Designing a Minibinder for Protein Yippee-like

A leucine on a loop of the target, Protein yippee-like from jawed vertebrates (Gnathostomata), is the landmark of this site. Against it sits a minibinder of 94 residues. Every structure and binding effect here is computed, and none has been measured.

Target sequence: MVKVTKSKTFQAYLPNCHRTYSCVHCRAHLANHDELISKSFQGSQGRAYLFNSVVNVGCGPAEERVLLTGLHAVADIYCENCKTTLGWKYEHAFESSQKYKEGKFIIELAHMVKDNGWE

Starting binder: PSLEAFIEEHIKAIEEVLKKLSPENFDKKSKFVRKKFKEVKTPEELIEIFKKILSGKGSSPVYILGDVDIDNPEQVKLAEAFKKIVEDLLKRLQ

Co-folded model of the target and the binder:
Amino acid sequence: MVKVTKSKTFQAYLPNCHRTYSCVHCRAHLANHDELISKSFQGSQGRAYLFNSVVNVGCGPAEERVLLTGLHAVADIYCENCKTTLGWKYEHAFESSQKYKEGKFIIELAHMVKDNGWE
Amino acid sequence: PSLEAFIEEHIKAIEEVLKKLSPENFDKKSKFVRKKFKEVKTPEELIEIFKKILSGKGSSPVYILGDVDIDNPEQVKLAEAFKKIVEDLLKRLQ
Repeated sequence: MVKVTKSKTFQAYLPNCHRTYSCVHCRAHLANHDELISKSFQGSQGRAYLFNSVVNVGCGPAEERVLLTGLHAVADIYCENCKTTLGWKYEHAFESSQKYKEGKFIIELAHMVKDNGWE
Repeated sequence: PSLEAFIEEHIKAIEEVLKKLSPENFDKKSKFVRKKFKEVKTPEELIEIFKKILSGKGSSPVYILGDVDIDNPEQVKLAEAFKKIVEDLLKRLQ
């Protein structure tokens, strides 16, 4: 069997391919570790992570706020399943140096648990 | 000191951070901040704003302490200095 078995063997021997973060209250999946951009943010309740994409997350209305790094339009985000507050989404960054945050999500560590694949 | 004096001291502290870390569009940001603080009519309202800033809880249009990159020493230093100013203002206003 020369041609095809390697993909199945490869899958079988990898530890979990996705490390996941889940809502602390209801355990709904929120994000994969592969989508993590930065661990280096400070949120309202301590450390926060910046993610490229999230799932099971609802957004409130975007509002302009002056943050340490300048004017942004942000929307509060919440777990779609249990409605607990999670953090915010950067809708728009008015400072050119901050454009990399646009469309990205902050979730505070106090609202997350590591769920799968962290072995 | 009057309520207006506390507000002006707070606005000046915000403007100093914005000049150092976010100088782009400073006039627009200064005008936005000053407009929001014109809505503050009582010491109790200002106290609540200071408490939100220090706790990081609740929505605030000026949320300086909520966007700190902890790997950036200048951001951390300025955020801590700003926090101390707000703590002093809160203590003096109460």

That leucine is target L68. Binder helices cover it and target V66, while a long binder loop forms backbone hydrogen bonds with target S40, Q42 and V66. Each round makes substitutions in the binder and compares the result with the parent sequence, the best design so far.

Round 1. Would the binder bind better or worse after G56N and I64Y?

Prediction: Worse, apparently. In the parent, the G56 backbone hydrogen-bonds to target S44 and I64 rests against target L68. The variant cannot be placed reliably, so its contacts offer no explanation.

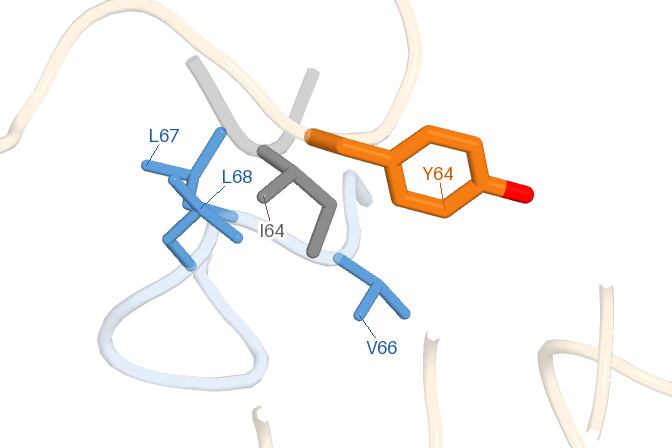
I64Y beside target V66, L67 and L68, with the old side chain gray, the new one orange and target residues blue. Only one of the repeated predictions is pictured each time, with dashes for its possible hydrogen bonds; the text follows the consensus of the predictions, so the two can differ.

Round 2. Following S22A, I53Y and I64P, how does binding compare with the parent's?

Prediction: It is far better, and this becomes the parent sequence. A22 trades serine's hydrogen bonds to target T69 and E95 for simple contact with E95, and Y53 grazes target S44. P64 replaces side-chain packing against target L68 with a backbone hydrogen bond. Proline may stiffen the loop usefully, but no single substitution can claim the gain.

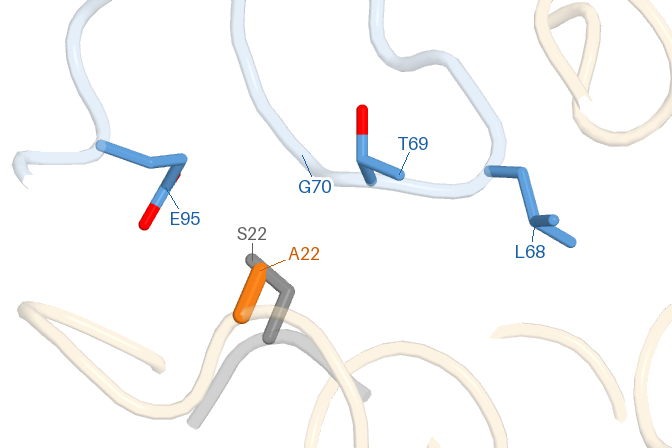
S22A beside target L68, T69, G70 and E95.

Round 3. Is binding impaired by L21N and V62T?

Prediction: Yes, severely. L21 covers target L68 and V62 brushes target V66, but neither polar replacement keeps a steady contact. Thinning the greasy cover over these residues is a plausible cause.

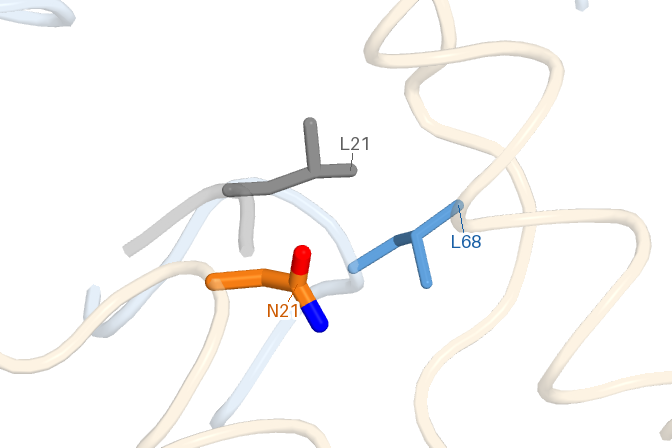
L21N beside target L68.

Round 4. Would the binder bind better or worse after S55H and D71L?

Prediction: Much worse. D71 hydrogen-bonds to target S40, which a leucine side chain cannot do. H55 only grazes target Q45, and binder G56 and Y63 lose their bonds to target S44. This polar edge seems to need its hydrogen bonds.

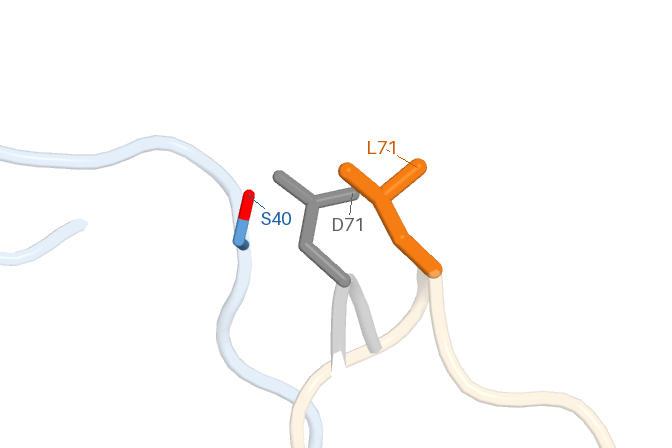
D71L beside target S40.

Round 5. Following K28E, K29Y and G66L, how does the binder compare with its parent?

Prediction: It binds comparably, and the parent stays. Y29 swaps lysine's salt bridge to target E95 for a hydrogen bond and reaches target F94, while E28 remains peripheral. L66 meets target G43, S44 and W88, but the loop loses hydrogen bonds to target S44 and L68. Gains and losses may cancel.

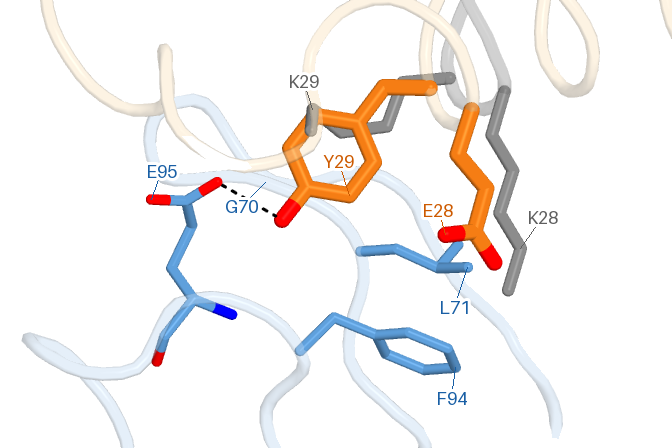
K29Y and K28E beside target G70, L71, F94 and E95.

Round 6. Is binding impaired by E24L and F32N?

Prediction: Yes, badly, and no dependable pose emerges. In the parent, E24 hydrogen-bonds to target S96 and F32 lies against target E64 and V66. Removing a polar side chain from one and an aromatic ring from the other may spoil both patches.

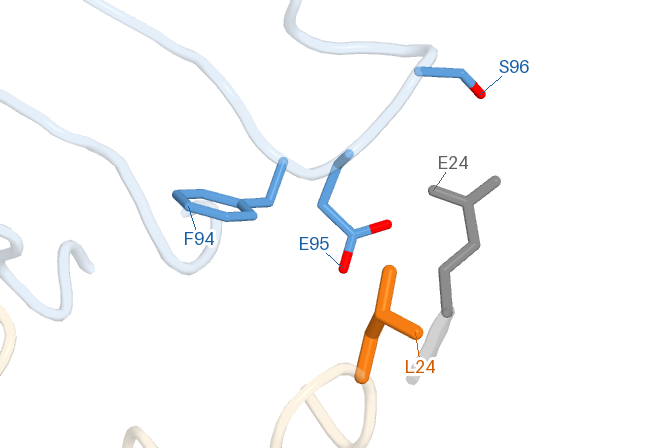
E24L beside target F94, E95 and S96.

Round 7. Would the binder bind better or worse after K28E and I70G?

Prediction: Far worse, with no reliable placement. I70 pairs its backbone with target S40 and nestles against target Q42 and R47. Glycine removes that side chain and loosens the backbone. Since K28E is tolerated in round 5, I70G is the likelier cause.

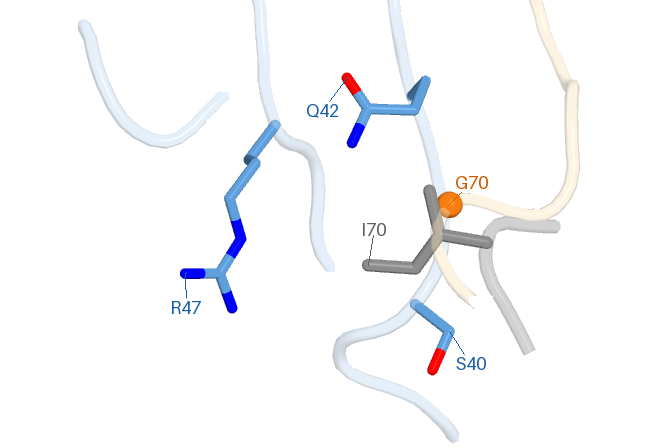
I70G beside target S40, Q42 and R47.

Round 8. Following P64R and D69N, how does binding compare with the parent's?

Prediction: It is much weaker. R64 reaches target L67 and W88 but lacks proline's backbone bond to target L68, and binder P61 loses its bond to target V66. N69, like the aspartate, only skims target S40. New side-chain contact seems a poor trade for backbone pairing.

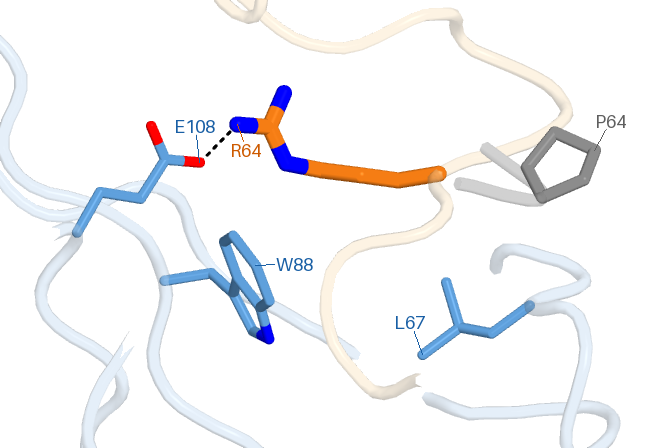
P64R beside target L67, W88 and E108, with the old binder laid onto the new pose.

Round 9. Is binding impaired by A22S, P61I and V68A?

Prediction: Yes, greatly, and the pose becomes uncertain. In the parent, A22 touches target E95, while P61 and V68 pair their backbones with target V66 and Q42. V68 also leans on target L68, which alanine would cover less well. The starting binder docks with S22, so suspicion falls on the other substitutions.

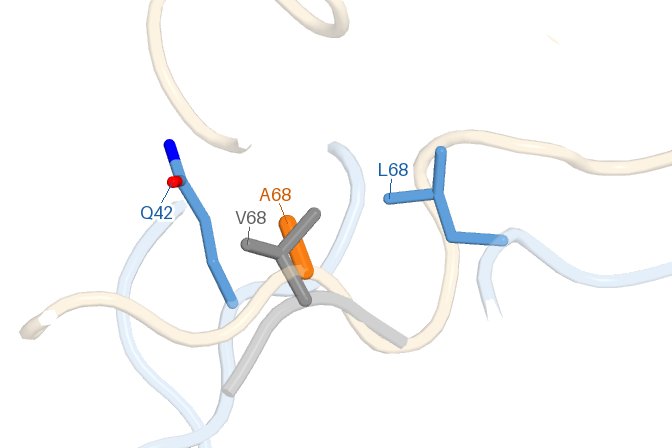
V68A beside target Q42 and L68.

Round 10. Would the binder bind better or worse after L18F and F32A?

Prediction: Far worse. F18 still meets target V66, as leucine does, but A32 hardly reaches it and loses target E64. Binder P61 also loses its backbone bond to target V66. Adding a ring on one helix apparently cannot make up for removing one from the other.

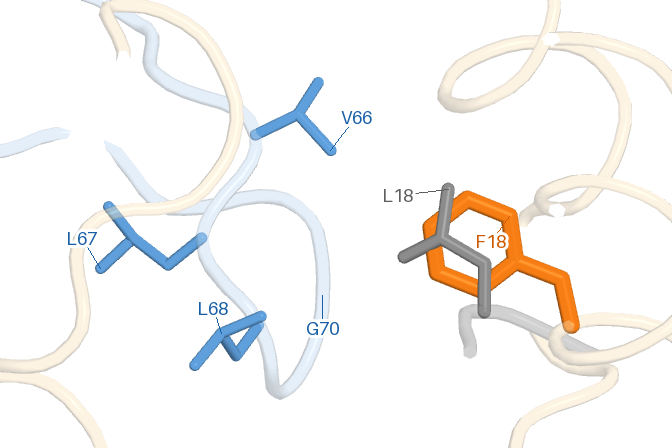
L18F beside target V66, L67, L68 and G70.

Round 11. Following V68P and I70D, how does the binder compare with its parent?

Prediction: It binds far worse and finds no trustworthy pose. Proline lacks the amide hydrogen that V68 can offer in pairing with target Q42. Aspartate puts a charge where I70 supplies nonpolar bulk against target Q42 and R47. Either could be disruptive.

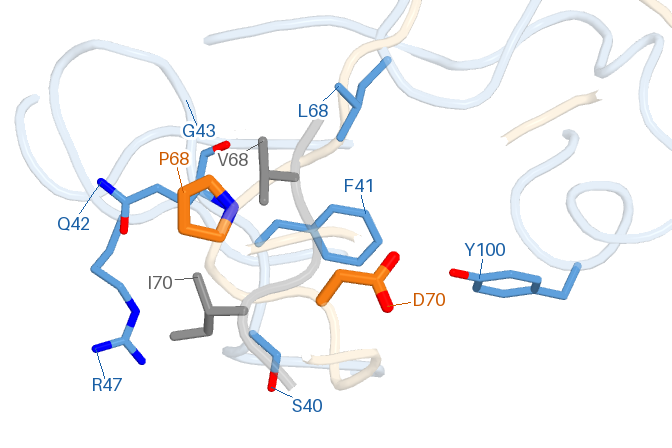
I70D and V68P beside target S40, Q42, R47 and L68, with the variant laid onto the earlier design's pose.

Round 12. Is binding impaired by L18F and P61V?

Prediction: Yes, sharply. F18 again touches target V66. V61 meets target R65, but the backbone bonds from binder positions 61 and 63 to target V66 disappear. Proline may hold the loop in register, though L18F, shared with round 10, could also contribute.

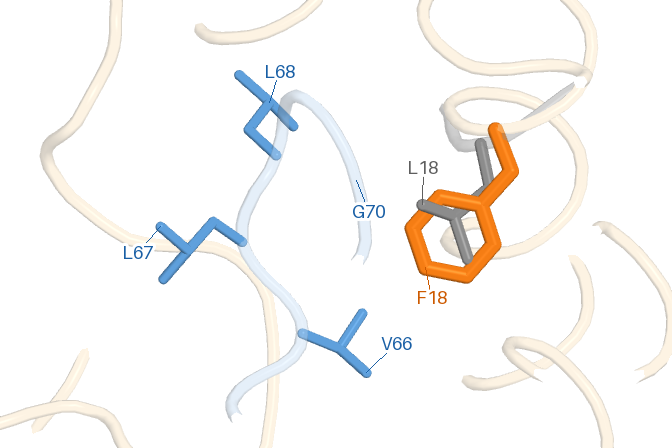
L18F beside target V66, L67, L68 and G70.

Round 13. Would the binder bind better or worse after Y53W, P64N and L65M?

Prediction: Much worse. The new side chains only graze target L68, and the backbone bond from position 64 is gone. The binder shifts, pulling V17 and L21 off target L68 and L18 off target V66, which probably explains the loss.

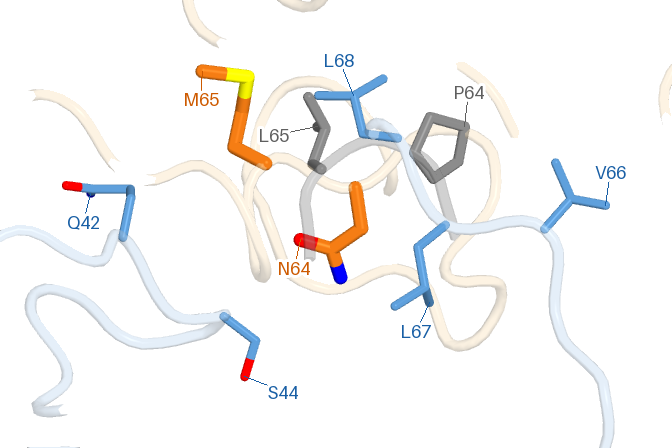
L65M and P64N beside target Q42, S44, V66, L67 and L68.

Round 14. Following V17I, L65N and G66H, how does binding compare with the parent's?

Prediction: It is far weaker. I17 has less contact with target L68 than valine does, and N65 loses leucine's light contacts. H66 reaches target S44, but the loop's hydrogen bonds to target S44 and L68 vanish. Round 5 tolerates those same losses, so they cannot be the whole explanation.

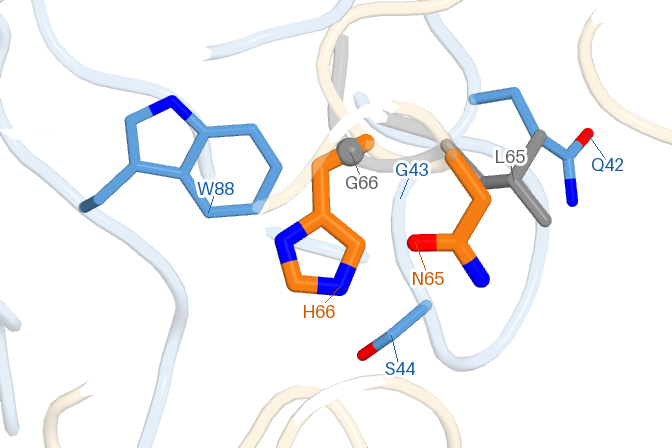
G66H and L65N beside target Q42, G43, S44 and W88.

Round 15. Is binding impaired by V33P and A79G?

Prediction: Yes, heavily, with no credible pose. In the parent, V33 touches target V66 and A79 touches target L68. Both sit in helices, which proline and glycine tend to destabilize, so the binder's own fold may suffer.

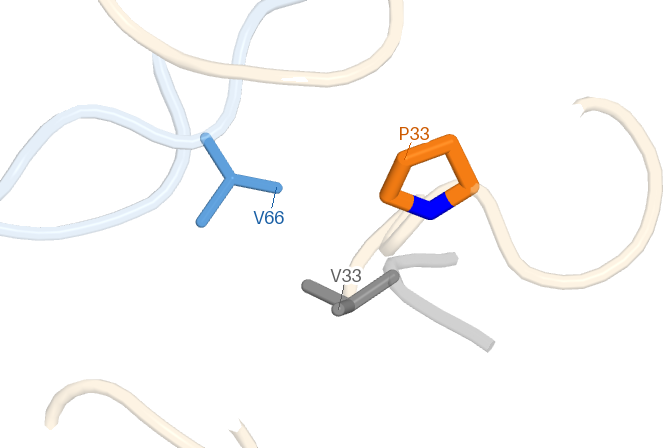
V33P beside target V66.

Round 16. Would the binder bind better or worse after S59K and Y63N?

Prediction: Better, and this becomes the parent sequence. Where serine makes only glancing contact, K59 forms a salt bridge with target D76, despite the like charge of target R65 nearby. N63 gives up tyrosine's bond to target S44 but keeps the backbone pairing with target V66. The salt bridge is a plausible benefit, though it is not tested alone.

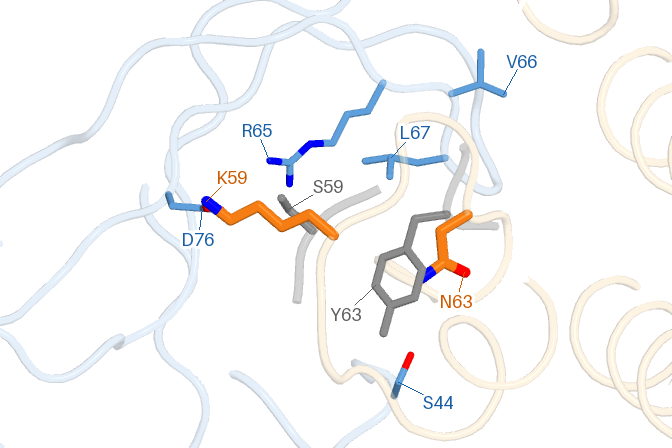
Y63N and S59K beside target S44, R65, V66, L67 and D76.

Round 17. Following G66L and Q75H, how does the binder compare with its parent?

Prediction: It binds better and takes over as the parent sequence. Unlike glycine, L66 fits against target S44 and L67 and bonds its backbone to target L68. H75 keeps glutamine's contact with target L68, and binder D67 gains a hydrogen bond to target Y90. G66L brings no net gain in round 5, so any benefit probably depends on the accompanying residues.

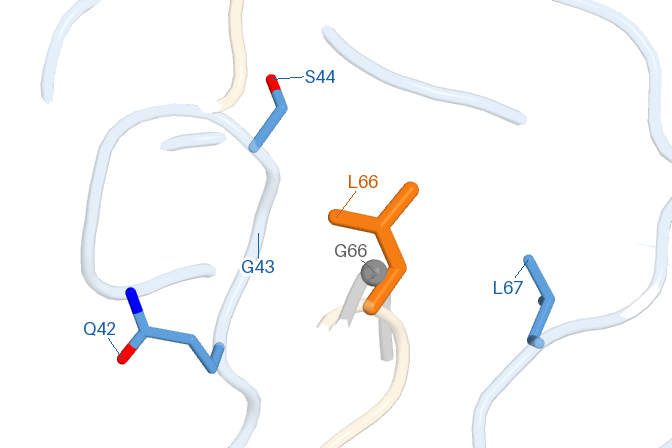
G66L beside target Q42, G43, S44 and L67.

Round 18. Is binding impaired by E24K and L78K?

Prediction: Yes, it is weakened. E24 hydrogen-bonds to target E95 and S96, whereas K24 only brushes E95, despite their opposite charges. K78 grazes target L68, where leucine has no steady contact. The lost hydrogen bonds are the likely cost.

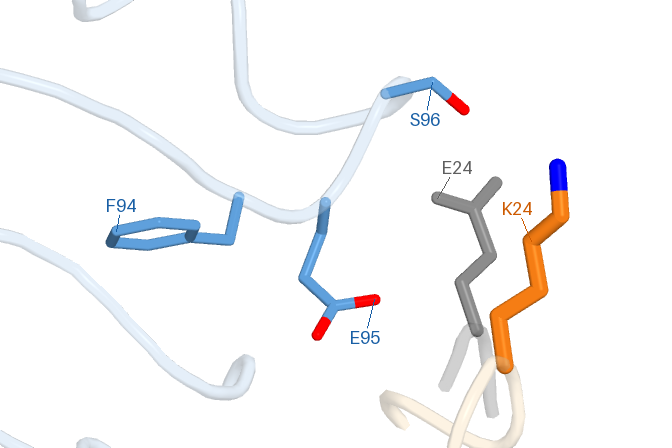
E24K beside target F94, E95 and S96.

Round 19. Would the binder bind better or worse after E24K, K29S and L78K?

Prediction: Neither, it should be similar, and the parent stays. S29 gives up the salt bridge to target E95, and K78 again grazes target L68. However, K24 now hydrogen-bonds to target E95 and S96, and binder N25 engages target F94 and E95. Only K29S separates this variant from round 18, so it accounts for the recovery, perhaps by relieving repulsion between lysines 24 and 29.

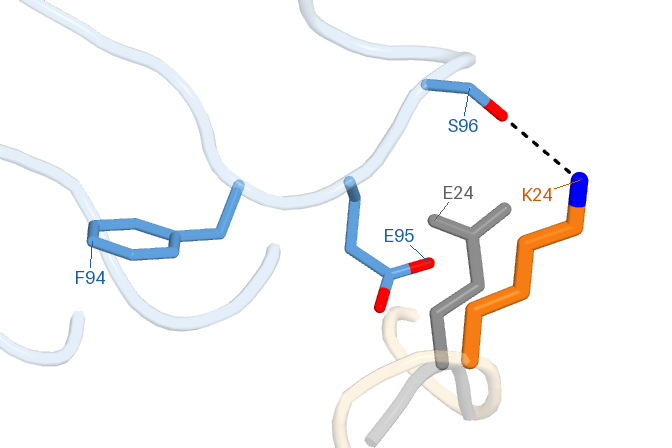
E24K beside target F94, E95 and S96.

The best design comes from round 17. It carries S22A, I53Y, S59K, Y63N, I64P, G66L and Q75H, and is predicted to bind far better than the start, with a confidently modelled interface.

Final binder: PSLEAFIEEHIKAIEEVLKKLAPENFDKKSKFVRKKFKEVKTPEELIEIFKKYLSGKGKSPVNPLLDVDIDNPEHVKLAEAFKKIVEDLLKRLQ

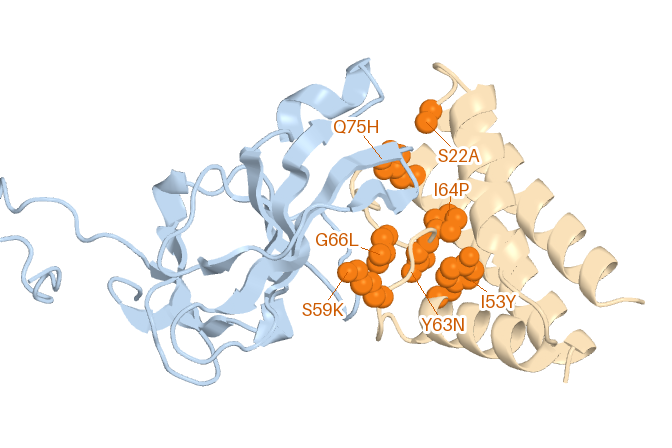
The final complex, with the target pale blue, the binder pale orange and side chains that differ from the start as orange spheres.

What does this target want? The predictions favor a nonpolar cover over target V66 and L68, supplied by binder V17, L18, L21, F32 and V33. They favor a loop that pairs its backbone with target V66, L68, Q42 and S40, with proline at 61 and 64, leucine at 66, and branched nonpolar side chains at 68 and 70.

Around that core, the favored binder offers polar partners: K59 for target D76, D67 for target T69, Y90 and K101, an aspartate near target S40, and hydrogen bonds from position 24 to target E95 and S96. Because the substitutions come in groups, these preferences remain inferences. The predictions argue against shrinking the nonpolar side chains or making them polar, putting proline or glycine into the contacting helices, and placing lysine at both 24 and 29.